Substitutions in an antibody Fv against a Chromatiaceae SET domain-containing protein

Target, a SET domain-containing protein from Chromatiaceae: MGCFARIGFAVGDFIGTFEGAEVDEDGTHVLWLYDDETGVLVGRRGDNLLRWLNHRDQPNAEFDGFDLYACQPISIDDEITIDYGATP

Starting Fv, with heavy chain (HC) and light chain (LC) each numbered sequentially: VH: EVQLVESGGGLVKPGGSLRLSCAASGFTLGYFNIHWVRQAPGKGLEWVSSINFRDGTTYYADSVKGRFTISRDNSGNSLFLQMNSLRVEDTAVYYCARDKIMIVFGGILFELENWGQGTLVTVSS VL: QSVLTQTPSASGTPGQRVTISCSGSRSDFADFRIYWFQQFPGAAPQLLIYRNNFLASGVPARFSGSKSDTSASLAISGLRSEDEAHYYCAAYDGSLGRWVFGGGTKVTVL

Predicted complex (target, then binder):
């Protein structure tokens, strides 16, 4: 599975919001947000198309909170990818 | 308006001690990784020490281990570097710097985003 | 010895493309995410590129980053006099809990 662009995006364009229910435990399609004003983790289990986002080492999109933005130009039918945050 | 302001630099003889301070404003210091990074005159950047955002674990470069101690005062929102047994090669501008913390599907990522303006430490006979 | 090795200098005339390289040991480097900092004389470093190819906030699109298993590059297209600065590559080494920095590259605009 993957997430593919239906329109083109320029760098900085808003793509979509990672929608879903709040959760307290990790799992499939859970995106975590660190709230640096409170020191608290917020998890959201995705229920929209953004849950299918795949990883690349040099991706074309990035989350700001739960909102996804293009960090490189994205053409129609390109796969939208992110950095899953795995560390060495 | 994240700000980091270093102070406490000055001239000290080899074998002496100095205590650097880093006052943080616009964020809660205890929720972030905070680092000391130094730069000798005309030289590159060298990481010195850090304190971890989650559990307060401290880390030190081999060149300073046993001589320098990082600490923080969360009530005063301040970071400190106690420098003992100073050597000429410790001469540098000392920066306080903060990681932005990102958590994504598979892990925790850091971005060393915010820097203070630095404080000069000169160790000279 | 530095974990990250940079070319010590690069130069170009206004409008040219300048490329700066950063490399490390093969296994360590392949696993690192590479960051780039710009530093003007007398000033603190400023984050320019994070995690290989993302532009930091406010950085012009003429800056770009890329990475392979053995090297990383910072490219400046349309070189301007205000780009004259030192540039450092860096990585966070999670196994040691520390940032590591390259030795820096001085970019001169001729």
């Amino acid at each position: 599975m993957g997430c593919f662009a239906r329109i083109g995006f320029a760098v900085g364009d808003f793509i979509g919001t990672f929608e879903g229910a709040e959760v307290d435990e990790d799992g499939t399609h859970v995106l975590w947000l660190y709230d640096d004003e409170t020191g608290v983790l917020v998890g959201r289990r995705g229920d929209n198309l953004l849950r299918w986002l795949n990883h690349r080492d040099q991706p074309n999109a990035e989350f700001d909170g739960f909102d996804l933005y293009a960090c490189q130009p994205i053409s129609i039918d390109d796969e939208i990818t992110i950095d899953y945050g795995a560390t060495p | 308006e994240v700000q980091l302001v270093e102070s406490g630099g000055g001239l000290v003889k080899p074998g002496g001690s100095l205590r650097l301070s880093c006052a943080a404003s616009g964020f809660t210091l205890g929720y972030f990784n905070i680092h000391w990074v130094r730069q000798a005159p005309g030289k590159g950047l060298e990481w010195v020490s850090s304190i971890n955002f989650r559990d307060g674990t401290t880390y030190y470069a081999d060149s300073v281990k046993g001589r320098f101690t990082i600490s923080r005062d969360n009530s005063g929102n301040s970071l400190f570097l106690q420098m003992n047994s100073l050597r000429v090669e410790d001469t540098a501008v000392y920066y306080c710097a903060r990681d932005k913390i990102m958590i994504v599907f598979g892990g925790i990522l850091f971005e060393l985003e915010n820097w203070g303006q630095g404080t000069l430490v000169t160790v000279s006979s | 010895q530095s974990v990250l090795t940079q070319t010590p200098s690069a130069s170009g005339t206004p409008g040219q493309r300048v490329t700066i390289s950063c490399s490390g040991s093969r296994s360590d480097f392949a696993d690192f995410r590479i960051y780039w900092f710009q530093q003007f004389p007398g000033a603190a470093p400023q984050l320019l590129i994070y995690r290989n190819n993302f532009l930091a906030s406010g950085v012009p699109a003429r800056f770009s980053g890329s990475k392979s298993d053995t090297s990383a590059s910072l490219a400046i297209s349309g070189l301007r006099s205000e780009d004259e600065a030192h540039y450092y590559c860096a990585a966070y080494d999670g196994s040691l809990g520390r940032w590591v920095f390259g030795g820096g590259t001085k970019v001169t605009v001729l």

All structures and effects described here are computed predictions, and none comes from a binding measurement.

1. The first variant combined HC V104A, F105Y and G106D with LC F54Y. HC Val104 had packed against target Leu31 and Tyr84, HC Phe105 against those two plus Phe18, Val30 and Ile82, and LC Phe54 against target Pro59, Glu62 and Cys71. HC Gly106 had no stable contact. The set was predicted to be neutral, so the starting Fv remained the working design. In a shifted pose, HC Tyr105 kept the hydrophobic contacts, and all three new HC residues hydrogen-bonded to target backbone. Losses on the LC side, including the salt bridge from LC Arg33 to target Asp83, may have offset these gains.

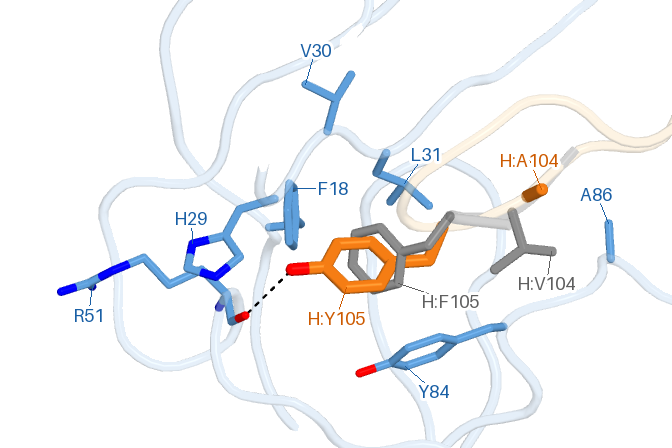
HC F105Y and V104A near target Phe18, Val30, Leu31 and Tyr84, with old side chains gray, new ones orange and target residues blue. The close-ups each come from a single predicted structure, whose polar contacts are dashed; the text goes by what most predictions agree on, which may be fewer bonds.

2. HC V104I and G107D changed the CDR-H3 valine lying against target Leu31 and Tyr84 and a glycine that grazed target Tyr84, Gly85 and Ala86. Predicted binding was greatly reduced. No reliable pose emerged, so neither substitution could be singled out.

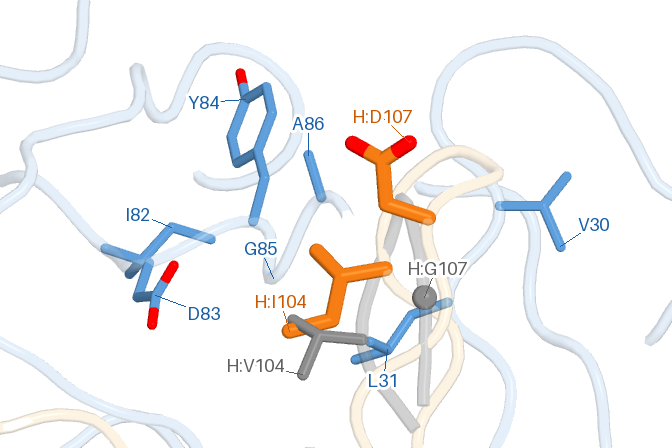
HC V104I and G107D beside target Leu31, Tyr84, Gly85 and Ala86.

3. HC G107D was next paired with LC F54R, which replaced the CDR-L2 ring resting on target Pro59, Glu62 and Cys71. This variant ranked far lower and could not be placed with confidence. The aspartate shared with variant 2 was the natural suspect, though it had not been tested alone.

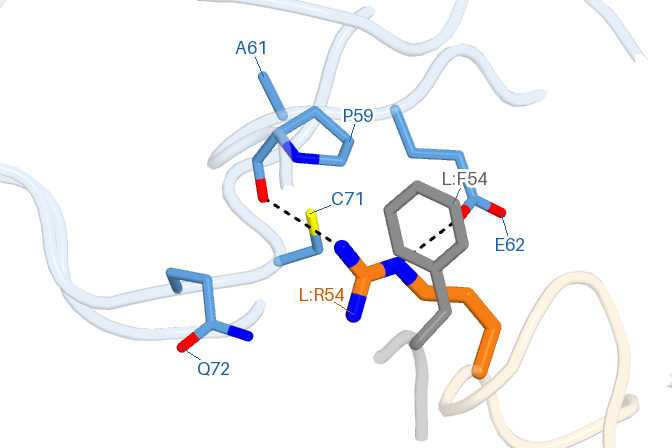
LC F54R near target Pro59, Glu62 and Cys71.

4. HC T28A, I101F and V104I were combined with LC F54R. HC Thr28 had no lasting contact, HC Ile101 touched target Tyr34, HC Val104 touched target Leu31 and Tyr84, and LC Phe54 lay against target Glu62 and its surroundings. The result was a better predicted binder and became the working design. HC Ala28 packed against target Tyr34 and hydrogen-bonded to it through its own backbone, HC Phe101 reached target Leu41, and HC Ile104 kept the valine's partners. LC Arg54 formed a salt bridge with target Glu62. Fuller hydrophobic packing and a complementary charge plausibly helped, but their shares could not be separated.

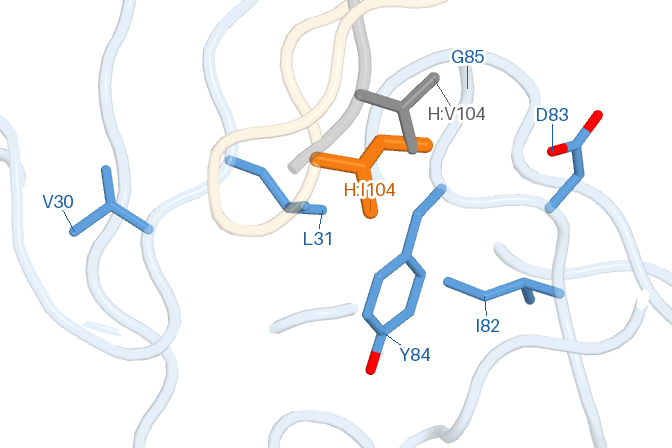
HC V104I among target Val30, Leu31, Ile82 and Tyr84.

5. HC Y31V and G106Y altered a CDR-H1 tyrosine packed against target Tyr34 and Leu41 and a glycine just within reach of target Pro88. The pair was predicted to be strongly deleterious, and no dependable complex was obtained. Valine may have been too short to replace the ring, or tyrosine too bulky for the CDR-H3 turn.

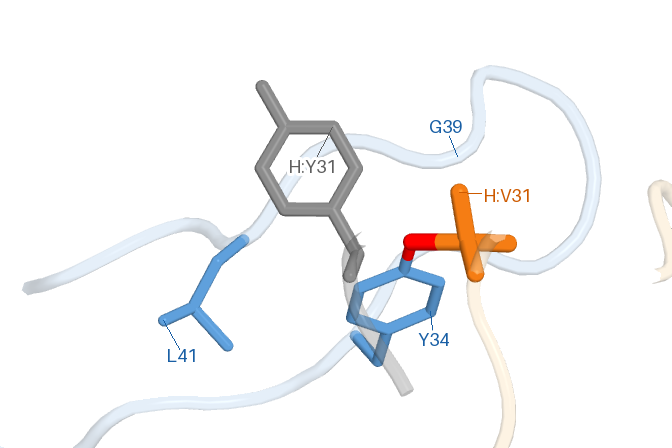
HC Y31V next to target Tyr34 and Leu41.

6. HC F32G and F105G came with LC R51L and R54S. HC Phe32 had contacted target Tyr34, and HC Phe105 a broad patch including target Phe18, Val30, Leu31 and Tyr84. Both LC arginines had formed salt bridges with target Glu62. Predicted binding fell sharply, with no credible pose. Stripping two rings and two charge pairs at once probably removed too much of the interface.

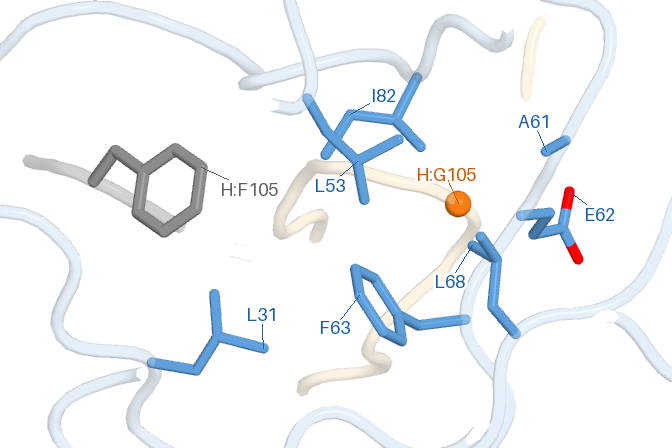
HC F105G, overlaid on the earlier pose, with target Leu31, Leu53, Phe63 and Ile82.

7. HC M102R and LC N53M replaced a methionine nestled against target Leu31, Leu33 and Phe63 and an asparagine that only brushed target Gln58 and Gln72. The variant was a much poorer predicted binder, and its pose was uncertain. Burying a charge among three hydrophobic side chains is costly, which made the arginine the likelier cause.

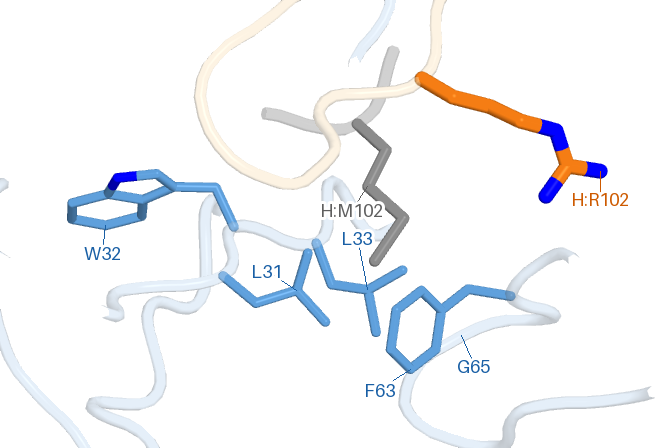
HC M102R facing target Leu31, Leu33 and Phe63.

8. HC R98V and F101R were made with LC R51Y and R54K. HC Arg98 had paired with target Asp36, HC Phe101 had packed against target Leu41, and the two LC arginines had paired with target Glu62. The combination ranked far lower and gave no trustworthy pose. Lysine kept a positive charge, but two other salt-bridging residues were gone and an arginine occupied a hydrophobic site. Any of these could have contributed.

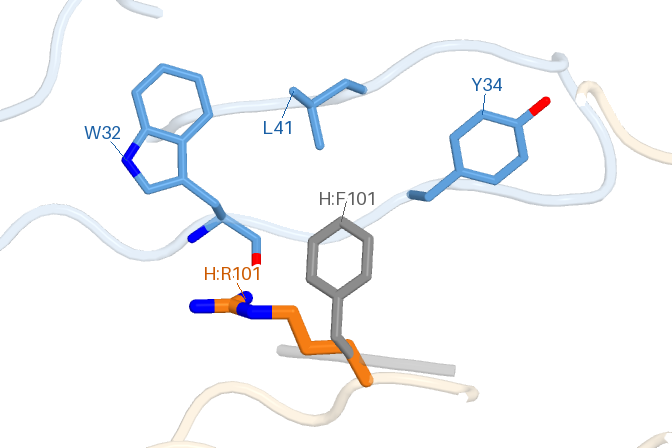
HC F101R, superimposed on the earlier pose, with target Trp32, Tyr34 and Leu41.

9. HC G107D was then made alone, at a glycine in light contact with target Tyr84 and Ala86. It was predicted to diminish binding severely, leaving no well-defined complex. In this background the aspartate was enough to do the damage, perhaps because the loop as it then sat could not accommodate a charged side chain.

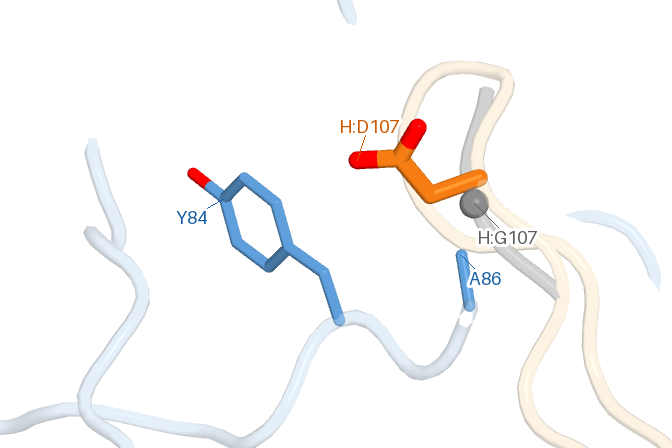
HC G107D beside target Tyr84 and Ala86.

10. HC F32L and F105L put leucines in place of the ring on target Tyr34 and the ring in the patch around target Phe18, Leu31 and Tyr84. Predicted binding was again much reduced, and the Fv found no reliable placement. Hydrophobicity alone apparently did not suffice, and at least one site seemed to need the size or flat face of an aromatic ring.

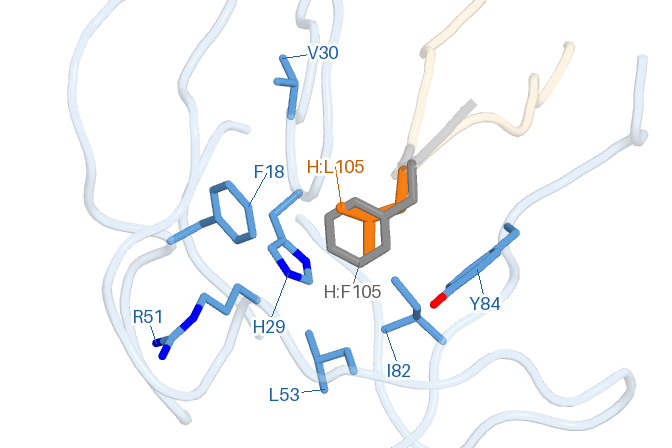
HC F105L among target Phe18, His29, Val30 and Tyr84.

11. HC Y31F, I104V and E111D were combined with LC R54F. HC Tyr31 had touched target Tyr34 and Leu41, HC Ile104 target Leu31 and Tyr84, and LC Arg54 target Glu62, while HC Glu111 had no persistent partner. The set was predicted to be highly deleterious and yielded no convincing pose. The HC changes were conservative, so the lost LC charge was a plausible cause, although two of the substitutions simply restored starting residues.

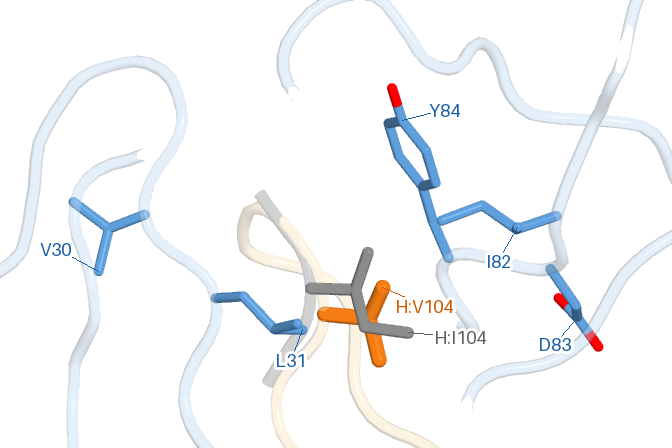
HC I104V near target Leu31, Ile82 and Tyr84.

12. HC N33S in CDR-H1 and HC E111D in CDR-H3 shortened two side chains that had no stable contact with the target. The variant ranked higher and became the working design. Neither new residue gained a contact, so the interface offered no direct explanation. An effect on loop shape was possible.

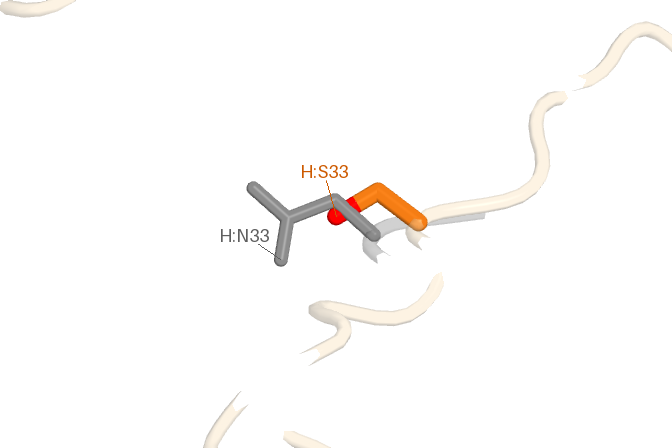
HC N33S, with no target residue close enough to draw.

13. HC Y31P and LC R54Y replaced the tyrosine on target Tyr34 and Leu41 and the arginine that paired with target Glu62 and touched Cys71. This was a far poorer predicted binder. HC Pro31 kept only target Tyr34, and LC Tyr54 kept the packing without the salt bridge. HC Ile104 and Phe105 also lost target Leu31, suggesting that the disturbance spread into the hydrophobic center of the interface.

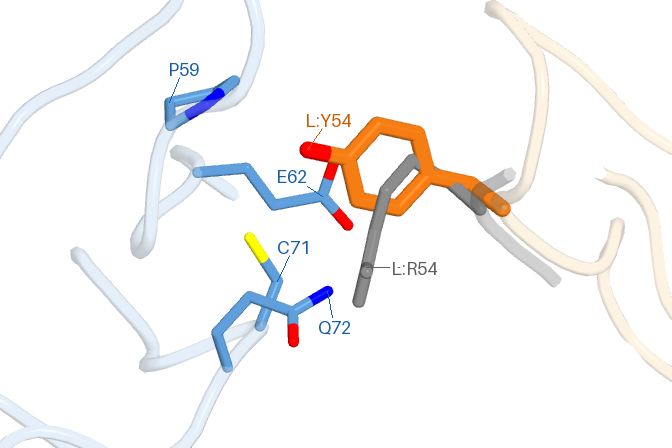
LC R54Y near target Pro59, Glu62 and Cys71.

14. HC G107D was paired with LC G94V. The HC glycine had skimmed target Tyr84, Ala86 and Thr87, and the LC glycine, in CDR-L3, had no regular contact. The pair was predicted to boost binding and was carried into the working design. HC Asp107 packed against all three target residues and hydrogen-bonded to Thr87, HC Ile108 gained target Pro88, and LC Val94 just reached target Ala86. Given variant 9, the aspartate evidently depended on context. LC Val94, the substitutions from variant 12, or both may have positioned the loop to accept it.

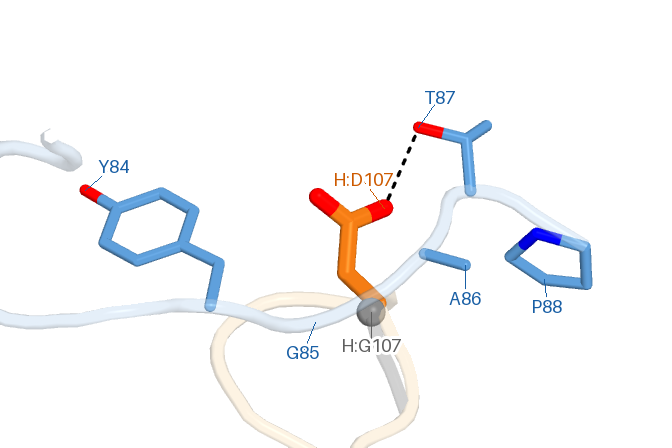
HC G107D along target Tyr84, Ala86, Thr87 and Pro88.

15. HC R54F changed a CDR-H2 arginine whose only contact was a marginal one with target Pro88. Predicted binding was heavily reduced, and no pose could be assigned with confidence. So slight a contact did not explain so large an effect.

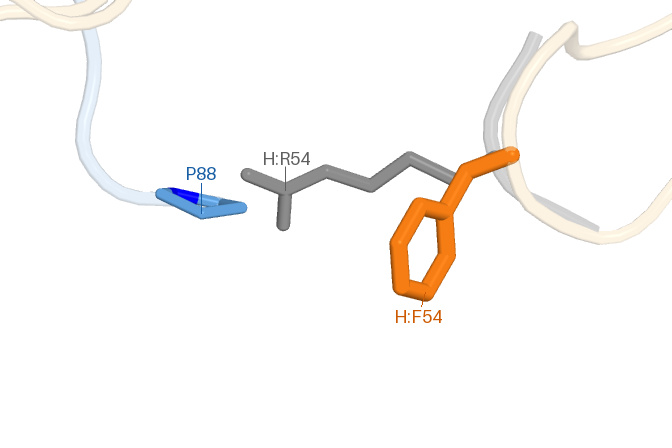
HC R54F, placed on the earlier pose, near target Pro88.

16. HC F32G and I103D removed the ring against target Tyr34 and an isoleucine that both packed against target Trp32 and shared a backbone hydrogen bond with it. The variant ranked far lower, without a reliable complex. Aspartate is a poor partner for a tryptophan face and is disfavored in strand-like pairing, but the missing ring could have mattered as much.

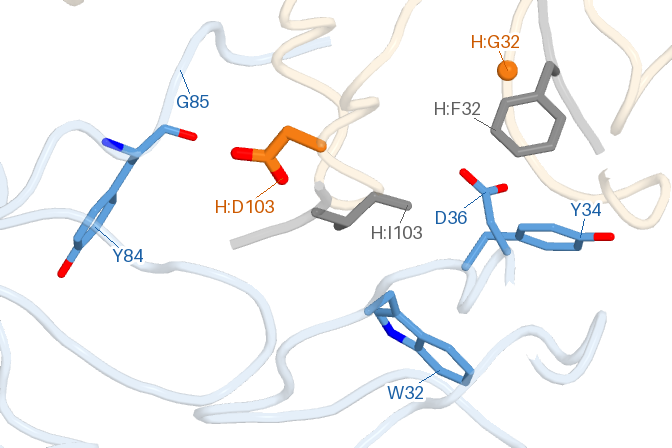
HC I103D and F32G, overlaid on the earlier pose, with target Trp32, Tyr34 and Asp36.

17. HC F110L replaced a CDR-H3 phenylalanine that made no sustained contact with the target. It was predicted to be beneficial and joined the working design. The leucine made no steady contact either, so any gain was presumably indirect, perhaps through packing within the Fv.

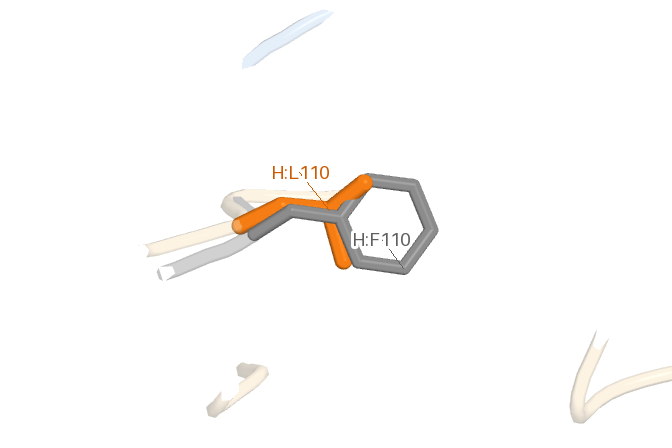
HC F110L, with no target residue near enough to show.

18. LC Y50F removed the hydroxyl from a framework tyrosine that packed against and hydrogen-bonded to target Glu62. Predicted binding was greatly reduced. LC Phe50 held no stable contact, LC Asp31 came near the like charge of target Asp57, and HC Phe105 lost target Leu31. The hydroxyl probably helped anchor this pose, although the shifted pose of variant 1 had lost the same bond at no net cost.

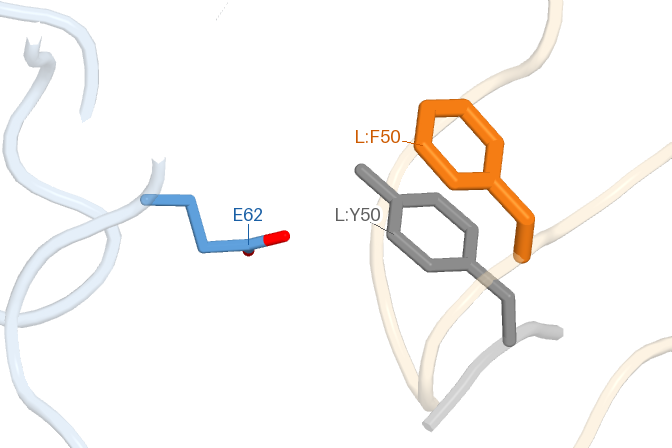
LC Y50F beside target Glu62.

The best design overall was variant 17, which ranked far higher than the starting Fv and had a confidently predicted interface. It carried HC T28A, N33S, I101F, V104I, G107D, F110L and E111D, with LC F54R and G94V.

Final sequence: VH: EVQLVESGGGLVKPGGSLRLSCAASGFALGYFSIHWVRQAPGKGLEWVSSINFRDGTTYYADSVKGRFTISRDNSGNSLFLQMNSLRVEDTAVYYCARDKFMIIFGDILLDLENWGQGTLVTVSS VL: QSVLTQTPSASGTPGQRVTISCSGSRSDFADFRIYWFQQFPGAAPQLLIYRNNRLASGVPARFSGSKSDTSASLAISGLRSEDEAHYYCAAYDVSLGRWVFGGGTKVTVL

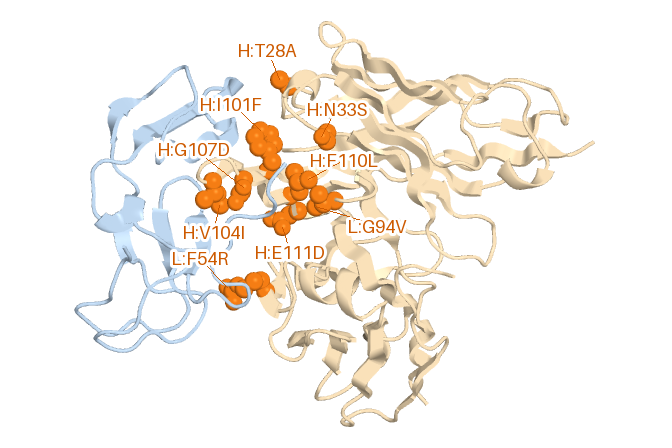
The whole final complex, with the target pale blue, the binder pale orange and side chains that differ from the start as orange spheres.

For this target, the predictions favored a hydrophobic CDR-H3 that also paired with target backbone. HC Met102 lay against target Leu31, Leu33 and Phe63, HC Ile103 against Trp32, and HC Ile104 against Leu31 and Tyr84. An aromatic residue at HC 105 filled the patch around target Phe18 and Tyr84. Nearby, the rings of HC Phe27, Tyr31, Phe32 and Phe101 gathered around target Tyr34, with two also reaching Leu41.

On the acidic side, the models favored positive charges and hydrogen-bond donors: LC Tyr50, Arg51 and Arg54 at target Glu62, and LC Arg33 at target Asp83. HC Asp107 suited target Thr87 only in the later background, alongside LC Val94, and shorter side chains at HC 33, 110 and 111 accompanied gains without steady target contacts.

The predictions argued against charges at HC 101 to 103, smaller residues in place of the rings at HC 31, 32 and 105, and removal of the LC arginines, though all of this came from combined substitutions. The clearest single changes to avoid were LC Y50F, HC R54F, and HC G107D without its supporting context.